# Substitutions in an antibody Fv against a DUF3846 domain-containing protein

The starting design was an antibody Fv modelled against a loop-rich surface of a DUF3846 domain-containing protein from Bacteroidota. All structures and binding effects described here were computed, not measured.

Target sequence: MRFDKVVIYDFEGGKDIGLTIIDDNGRLAKTVKKQFVLDKGVIEKLSKRLGEKTSYGGATAFCFDPHVGLVYYLNGKVVAHVSICLDCNRLKSSIVIPAQKQGKVGEGDEVYYIADGLSKSFRKFINTLLIKHQFSHQIKPGSSFD

Starting design: VH: QVQLQESGPGLVKPSETLSLTCTVSGFSIRDGYWHWVRQAPGKGLEWLGVINHLGNKFYNTPFTSRLTISVDTSKNQFSLKLSSVTAADTAVYYCARSNPNTSTHWGQGTLVTVSS VL: EIVLTQSPDFQSVTPKEKVTITCRASQSVGYWLHWYQQKPDQSPKLLIKHASTLASGIPSRFSGSGSGTDFTLTINSLEAEDAATYYCQQSFLLPFTFGQGTKLEIK

Numbering runs sequentially along each chain, and binder residues are marked VH or VL. VH Tyr33, VL Leu94 and VL Phe96 gathered around target Phe62, while VL Phe92 and Leu93 lay against target Ala61. VL Tyr31, Trp32, Lys49 and His50 faced a charged patch containing target Lys15, Asp16 and Asp65. VH Asn101 hydrogen-bonded to the backbone of target Lys15, and VH Asn56 met target Tyr112.

Each design was compared with its parent, the best design up to that point.

## Design 1: VH tyrosine 33 to phenylalanine, VL phenylalanine 92 to methionine

VH Tyr33 rested against target Phe62. VL Phe92 touched target Ala61 and Phe145 and shared a backbone hydrogen bond with Phe62. The pair ranked far lower than the parent and was dropped. No reliable binding mode emerged. Flexible methionine may have been a poor substitute for a flat ring, but the two effects were not separated.

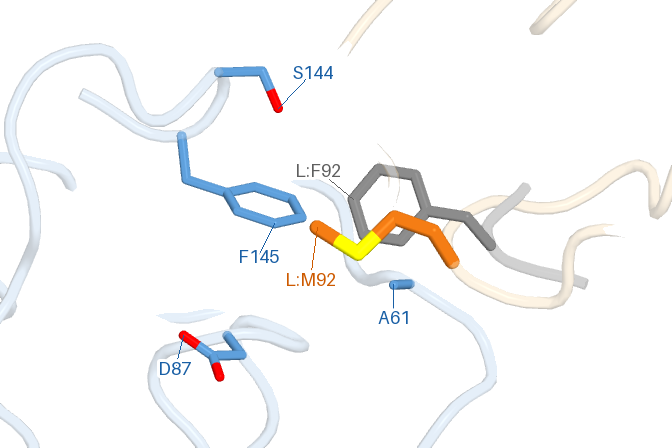
VL phenylalanine 92 to methionine, with the old side chain gray, the new one orange, and target Ala61, Asp87, Ser144 and Phe145 blue. In every panel, a dashed line is a polar contact in that particular model; the text follows the consensus of the predictions, so the two can differ.

## Design 2: VL tyrosine 31 to tryptophan

VL Tyr31 lay along target Lys15 and hydrogen-bonded to target Asp65. Predicted affinity fell sharply, and the Fv could not be placed with confidence. Tryptophan is larger and lacks the hydroxyl, so it probably could not reproduce the bond to the aspartate.

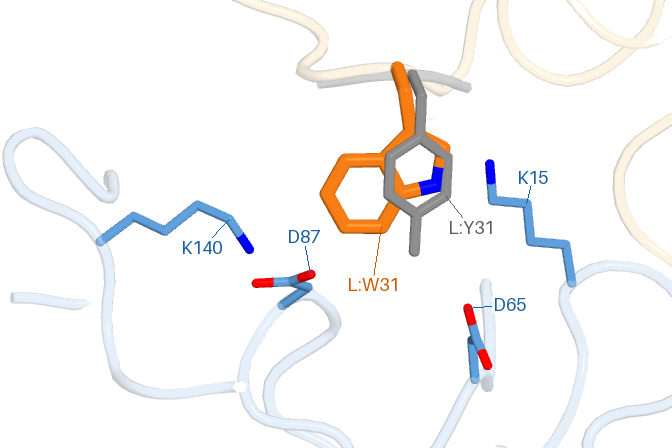
VL tyrosine 31 to tryptophan, overlaid on the parent's pose near target Lys15, Asp65, Asp87 and Lys140.

## Design 3: VH tyrosine 33 to valine

This substitution replaced the ring beside target Phe62 with a short, branched side chain. The design underperformed badly in silico and gave no trustworthy complex. Valine is hydrophobic, but may have lacked the reach to cover the target's ring.

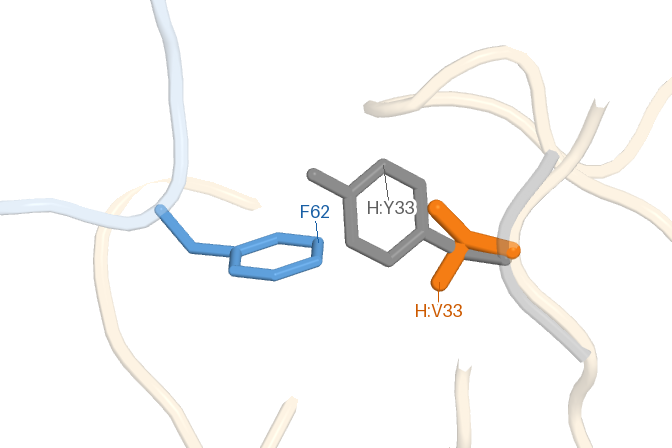
VH tyrosine 33 to valine, overlaid on the parent's pose beside target Phe62.

## Design 4: VL serine 91 to leucine

VL Ser91 only grazed target Phe62. With leucine there, the design ranked much lower and its placement became uncertain. So slight a contact does not explain the loss, though the extra bulk might have crowded neighbouring binder residues.

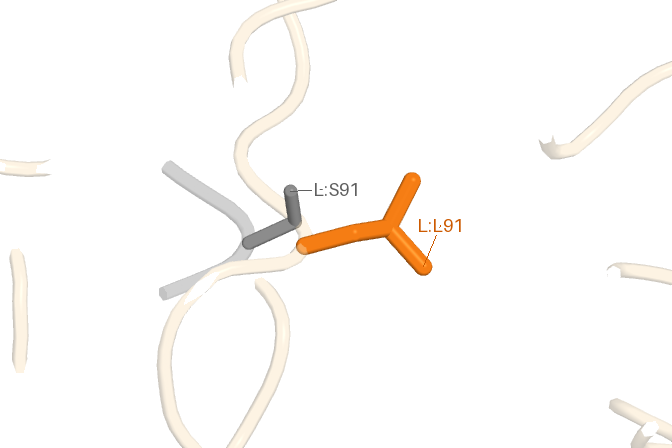
VL serine 91 to leucine, with no target residue near enough to be drawn.

## Design 5: VL phenylalanine 92 to tryptophan

The original ring sat against target Ala61 and Phe145. Enlarging it made predicted affinity fall steeply, with no dependable pose to inspect. The indole may have been too big to fit while preserving the backbone hydrogen bond to target Phe62.

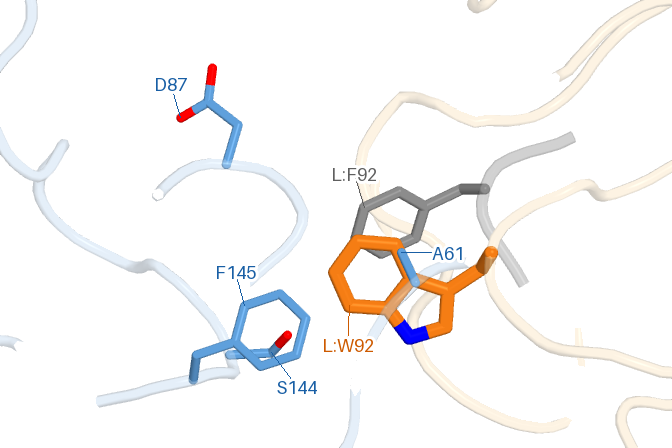
VL phenylalanine 92 to tryptophan, with target Ala61, Asp87, Ser144 and Phe145.

## Design 6: VH tyrosine 33 to phenylalanine, VL glycine 30 to isoleucine

VH Tyr33 contacted target Phe62, whereas VL Gly30 had no consistent partner. This design outperformed the start by a wide margin in silico and became the parent, carrying both substitutions forward.

VH Phe33 kept the Phe62 contact, and VL Ile30 now leaned on target Asp87. VH Asn101 also traded a contact with target Cys63 for one with Asp16. Isoleucine may have added buried surface and stiffened its loop, while losing the hydroxyl may have suited the nonpolar surroundings of Phe62. Neither substitution was tested alone, and design 1 showed that VH Phe33 did not guarantee a gain.

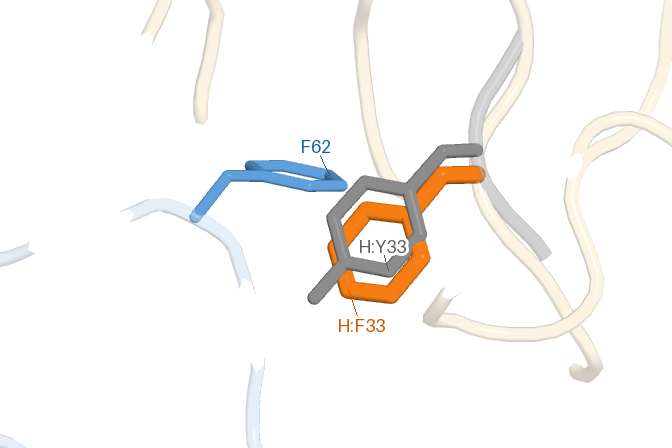
VH tyrosine 33 to phenylalanine, beside target Phe62.

## Design 7: VH phenylalanine 33 to leucine, VL tryptophan 32 to serine

VH Phe33 met target Phe62, and VL Trp32 spanned target Lys15, Cys63 and Asp65. The design ranked far below the new parent, without a convincing docked arrangement. Removing two aromatic rings probably cost too much contact surface, although each one's share was unknown.

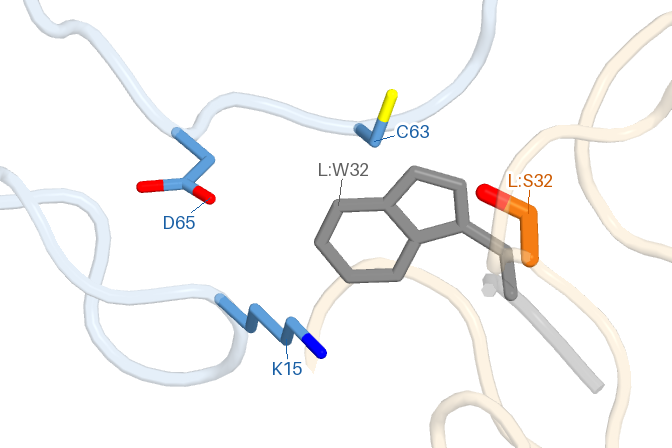
VL tryptophan 32 to serine, with target Lys15, Cys63 and Asp65.

## Design 8: VH threonine 102 to valine

VH Thr102 brushed target Asp16, and valine offered a similar shape with a methyl in place of the hydroxyl. Predicted affinity fell heavily.

The valine made no lasting target contact. Next door, VH Asn101 lost its contacts with target Lys15 and Asp16, including the hydrogen bond to the Lys15 backbone, and touched Phe62 instead. The hydroxyl likely helped position the CDR-H3 loop.

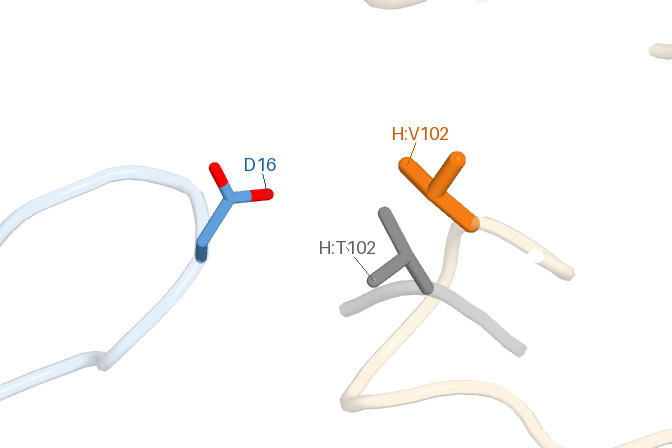
VH threonine 102 to valine, near target Asp16.

## Design 9: VH asparagine 99 to isoleucine

VH Asn99 made only light contact with target Asp16 and Ile17. The isoleucine design ranked much lower. It still skimmed Asp16, but VH Asn101 lost its own contact with that residue. These small changes hardly account for the drop, though a polar amide may have supported the loop's shape.

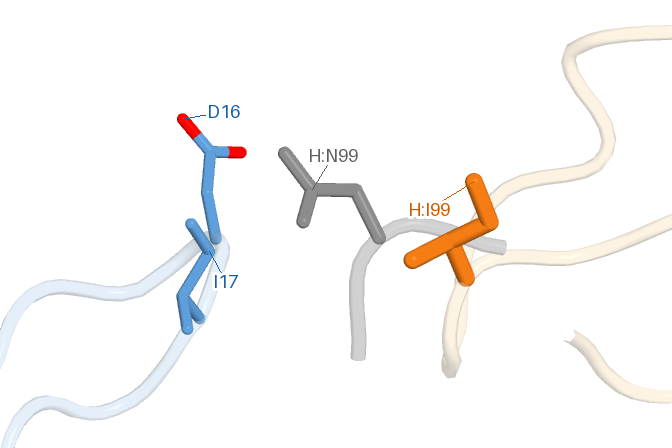
VH asparagine 99 to isoleucine, near target Asp16 and Ile17.

## Design 10: VH asparagine 56 to glutamine, VH asparagine 101 to tryptophan

VH Asn56 touched target Tyr112. VH Asn101 contacted target Lys15 and Asp16 and hydrogen-bonded to the backbones of Lys15 and Phe64. Together, the substitutions strongly underperformed in silico.

VH Gln56 still reached Tyr112. VH Trp101 lay against target Phe62, Cys63 and Phe64 without the asparagine's hydrogen bonds, and VL His50 lost its bond to the Lys15 backbone. Nonpolar contact apparently did not repay the lost polar bonds, although the glutamine may also have contributed.

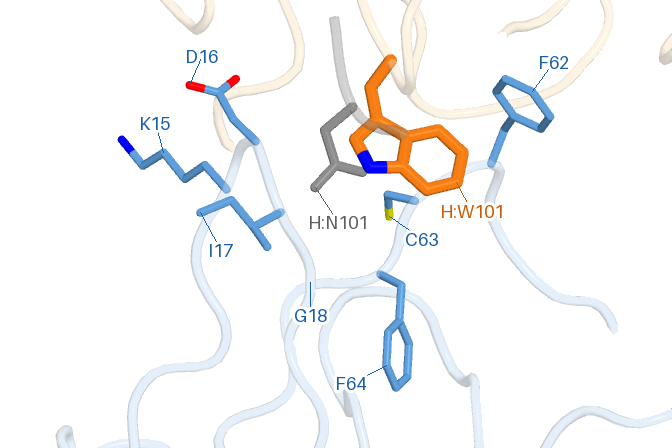
VH asparagine 101 to tryptophan, with target residues Lys15 to Gly18 and Phe62 to Phe64.

## Design 11: VH phenylalanine 33 to tyrosine, VL leucine 94 to tyrosine

Both original side chains bordered target Phe62. Predicted affinity fell far below the parent's, and the binding geometry was unresolved. VH Tyr33 had been compatible with the starting pose, which makes crowding by VL Tyr94 plausible but unproven.

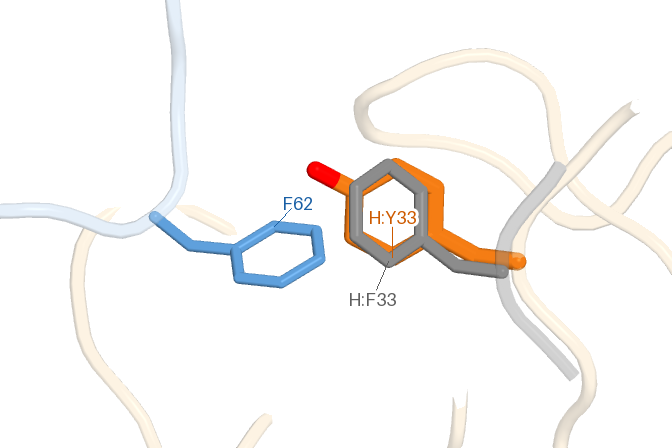
VH phenylalanine 33 to tyrosine, overlaid on the parent's pose beside target Phe62.

## Design 12: VL isoleucine 30 to asparagine, VL tryptophan 32 to glutamate

VL Ile30 contacted target Asp87, while VL Trp32 covered target Lys15, Cys63 and Asp65. This combination ranked far lower and could not be docked reliably. Both substitutions removed nonpolar surface, and the glutamate may also have been repelled by Asp65.

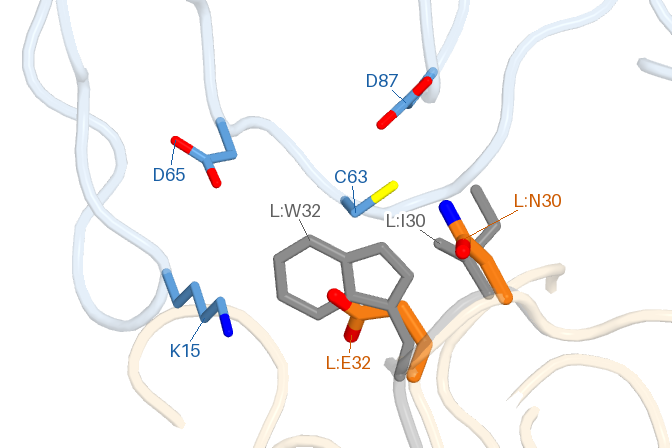
VL isoleucine 30 to asparagine and tryptophan 32 to glutamate, overlaid on the parent's pose with target Lys15, Cys63, Asp65 and Asp87.

## Design 13: VL tryptophan 32 to methionine

Here only the ring spanning target Lys15, Cys63 and Asp65 was replaced. The design underperformed severely in silico.

Methionine retained just the Cys63 contact. VH Asn101 also stopped nestling against target Lys15 and Asp16 and lost its hydrogen bond to the Phe64 backbone. The broad indole probably held the two target loops against the binder in a way that a slender side chain could not.

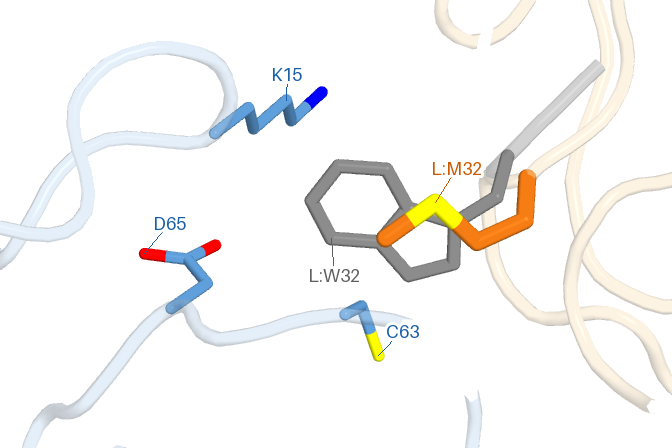
VL tryptophan 32 to methionine, with target Lys15, Cys63 and Asp65.

## Design 14: VL phenylalanine 92 to tyrosine

In this parent, VL Phe92 touched target Ala61 and Cys63 and kept its backbone bond with Phe62. Adding a hydroxyl brought a large fall in predicted affinity and left the pose in doubt. Taken with the tryptophan result, this suggested a snug site with little room beyond a plain phenyl ring.

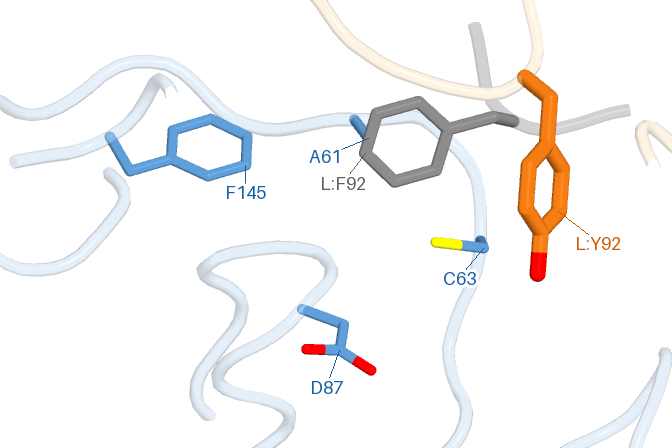
VL phenylalanine 92 to tyrosine, with target Ala61, Cys63, Asp87 and Phe145.

## Design 15: VL leucine 94 to asparagine

VL Leu94 formed part of the nonpolar wall around target Phe62. The asparagine design ranked far lower, yielding no credible complex. Although similar in size, an amide was probably costly to bury against a ring that offered no good hydrogen-bond partner.

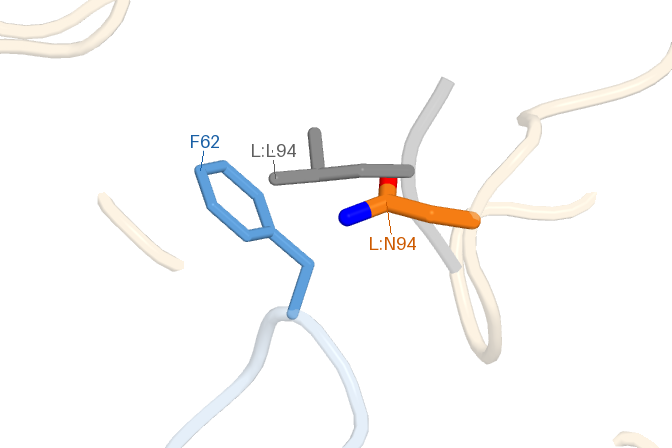
VL leucine 94 to asparagine, beside target Phe62.

## Design 16: VH proline 100 to glutamate

VH Pro100 had only glancing contacts with target Asp16, Ile17 and Phe62. Predicted affinity rose, and this design became the parent.

VH Glu100 formed salt bridges with target Arg90 and Lys92, both in a strand. The gain most likely came from bringing a negative charge to a basic pair that proline could not engage.

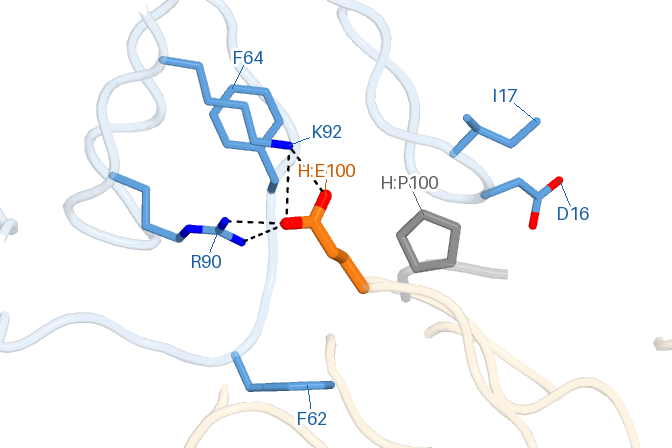
VH proline 100 to glutamate, with target Asp16, Ile17, Phe62, Phe64, Arg90 and Lys92.

## Design 17: VH glycine 55 to asparagine, VL leucine 94 to aspartate

VH Gly55 had no persistent target contact, and VL Leu94 flanked target Phe62. The design greatly underperformed its parent in silico, so neither substitution was kept.

VH Asn55 touched and hydrogen-bonded to target Glu110, but VL Asp94 no longer engaged the target, and VH Asn101 lost a hydrogen bond to the backbone of target Gly14. Given design 15, losing the leucine was the likelier cause, though this pair did not isolate it.

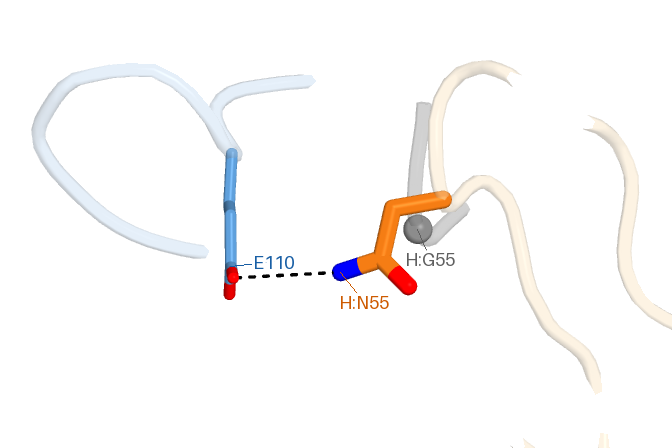
VH glycine 55 to asparagine, beside target Glu110.

## The top-ranked design

Design 16 was the best overall and ranked far higher than the start, with a confidently predicted interface. It carried VH tyrosine 33 to phenylalanine, VH proline 100 to glutamate and VL glycine 30 to isoleucine.

Final design: VH: QVQLQESGPGLVKPSETLSLTCTVSGFSIRDGFWHWVRQAPGKGLEWLGVINHLGNKFYNTPFTSRLTISVDTSKNQFSLKLSSVTAADTAVYYCARSNENTSTHWGQGTLVTVSS VL: EIVLTQSPDFQSVTPKEKVTITCRASQSVIYWLHWYQQKPDQSPKLLIKHASTLASGIPSRFSGSGSGTDFTLTINSLEAEDAATYYCQQSFLLPFTFGQGTKLEIK

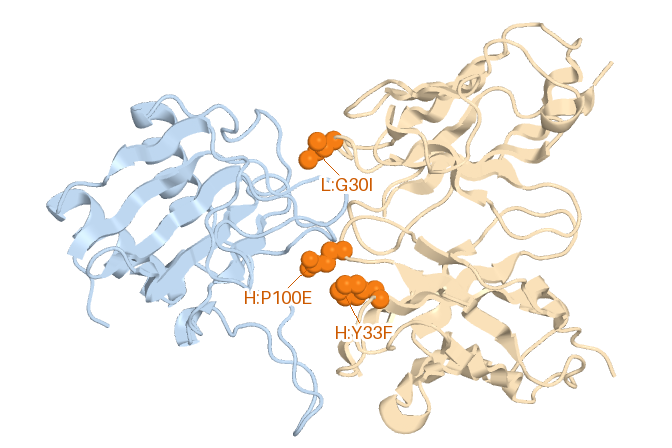
The whole final complex, with the target pale blue, the binder pale orange and side chains that differ from the start as orange spheres.

## What this target wants from a binder

The predictions favor a close-fitting nonpolar enclosure for target Phe62, built from VH Phe33, VL Leu94 and VL Phe96. Beside it, they favor phenylalanine at VL 92, with its ring against target Ala61, Cys63 and Phe145 and its backbone bonded to Phe62.

Around target Lys15, Cys63 and Asp65, the preferred side chains are a hydrogen-bonding tyrosine at VL 31 and a broad tryptophan at VL 32. The best model also sets VL Ile30 against target Asp87, and VL Lys49 and His50 against target Asp16, though those last two positions were never varied.

In CDR-H3, the predictions favor polar residues: VH Asn99, Asn101 and Thr102 to hydrogen-bond with the target backbone at Gly14, Lys15, Asp16 and Phe64, and an acidic VH Glu100 to pair with target Arg90 and Lys92.

They argue against shrinking VH 33 or VL 32, enlarging VL 31, 91 or 92, making VL 94 polar, or swapping the small polar CDR-H3 residues for hydrophobic ones. New contacts did not rescue the designs that gave up these existing interactions.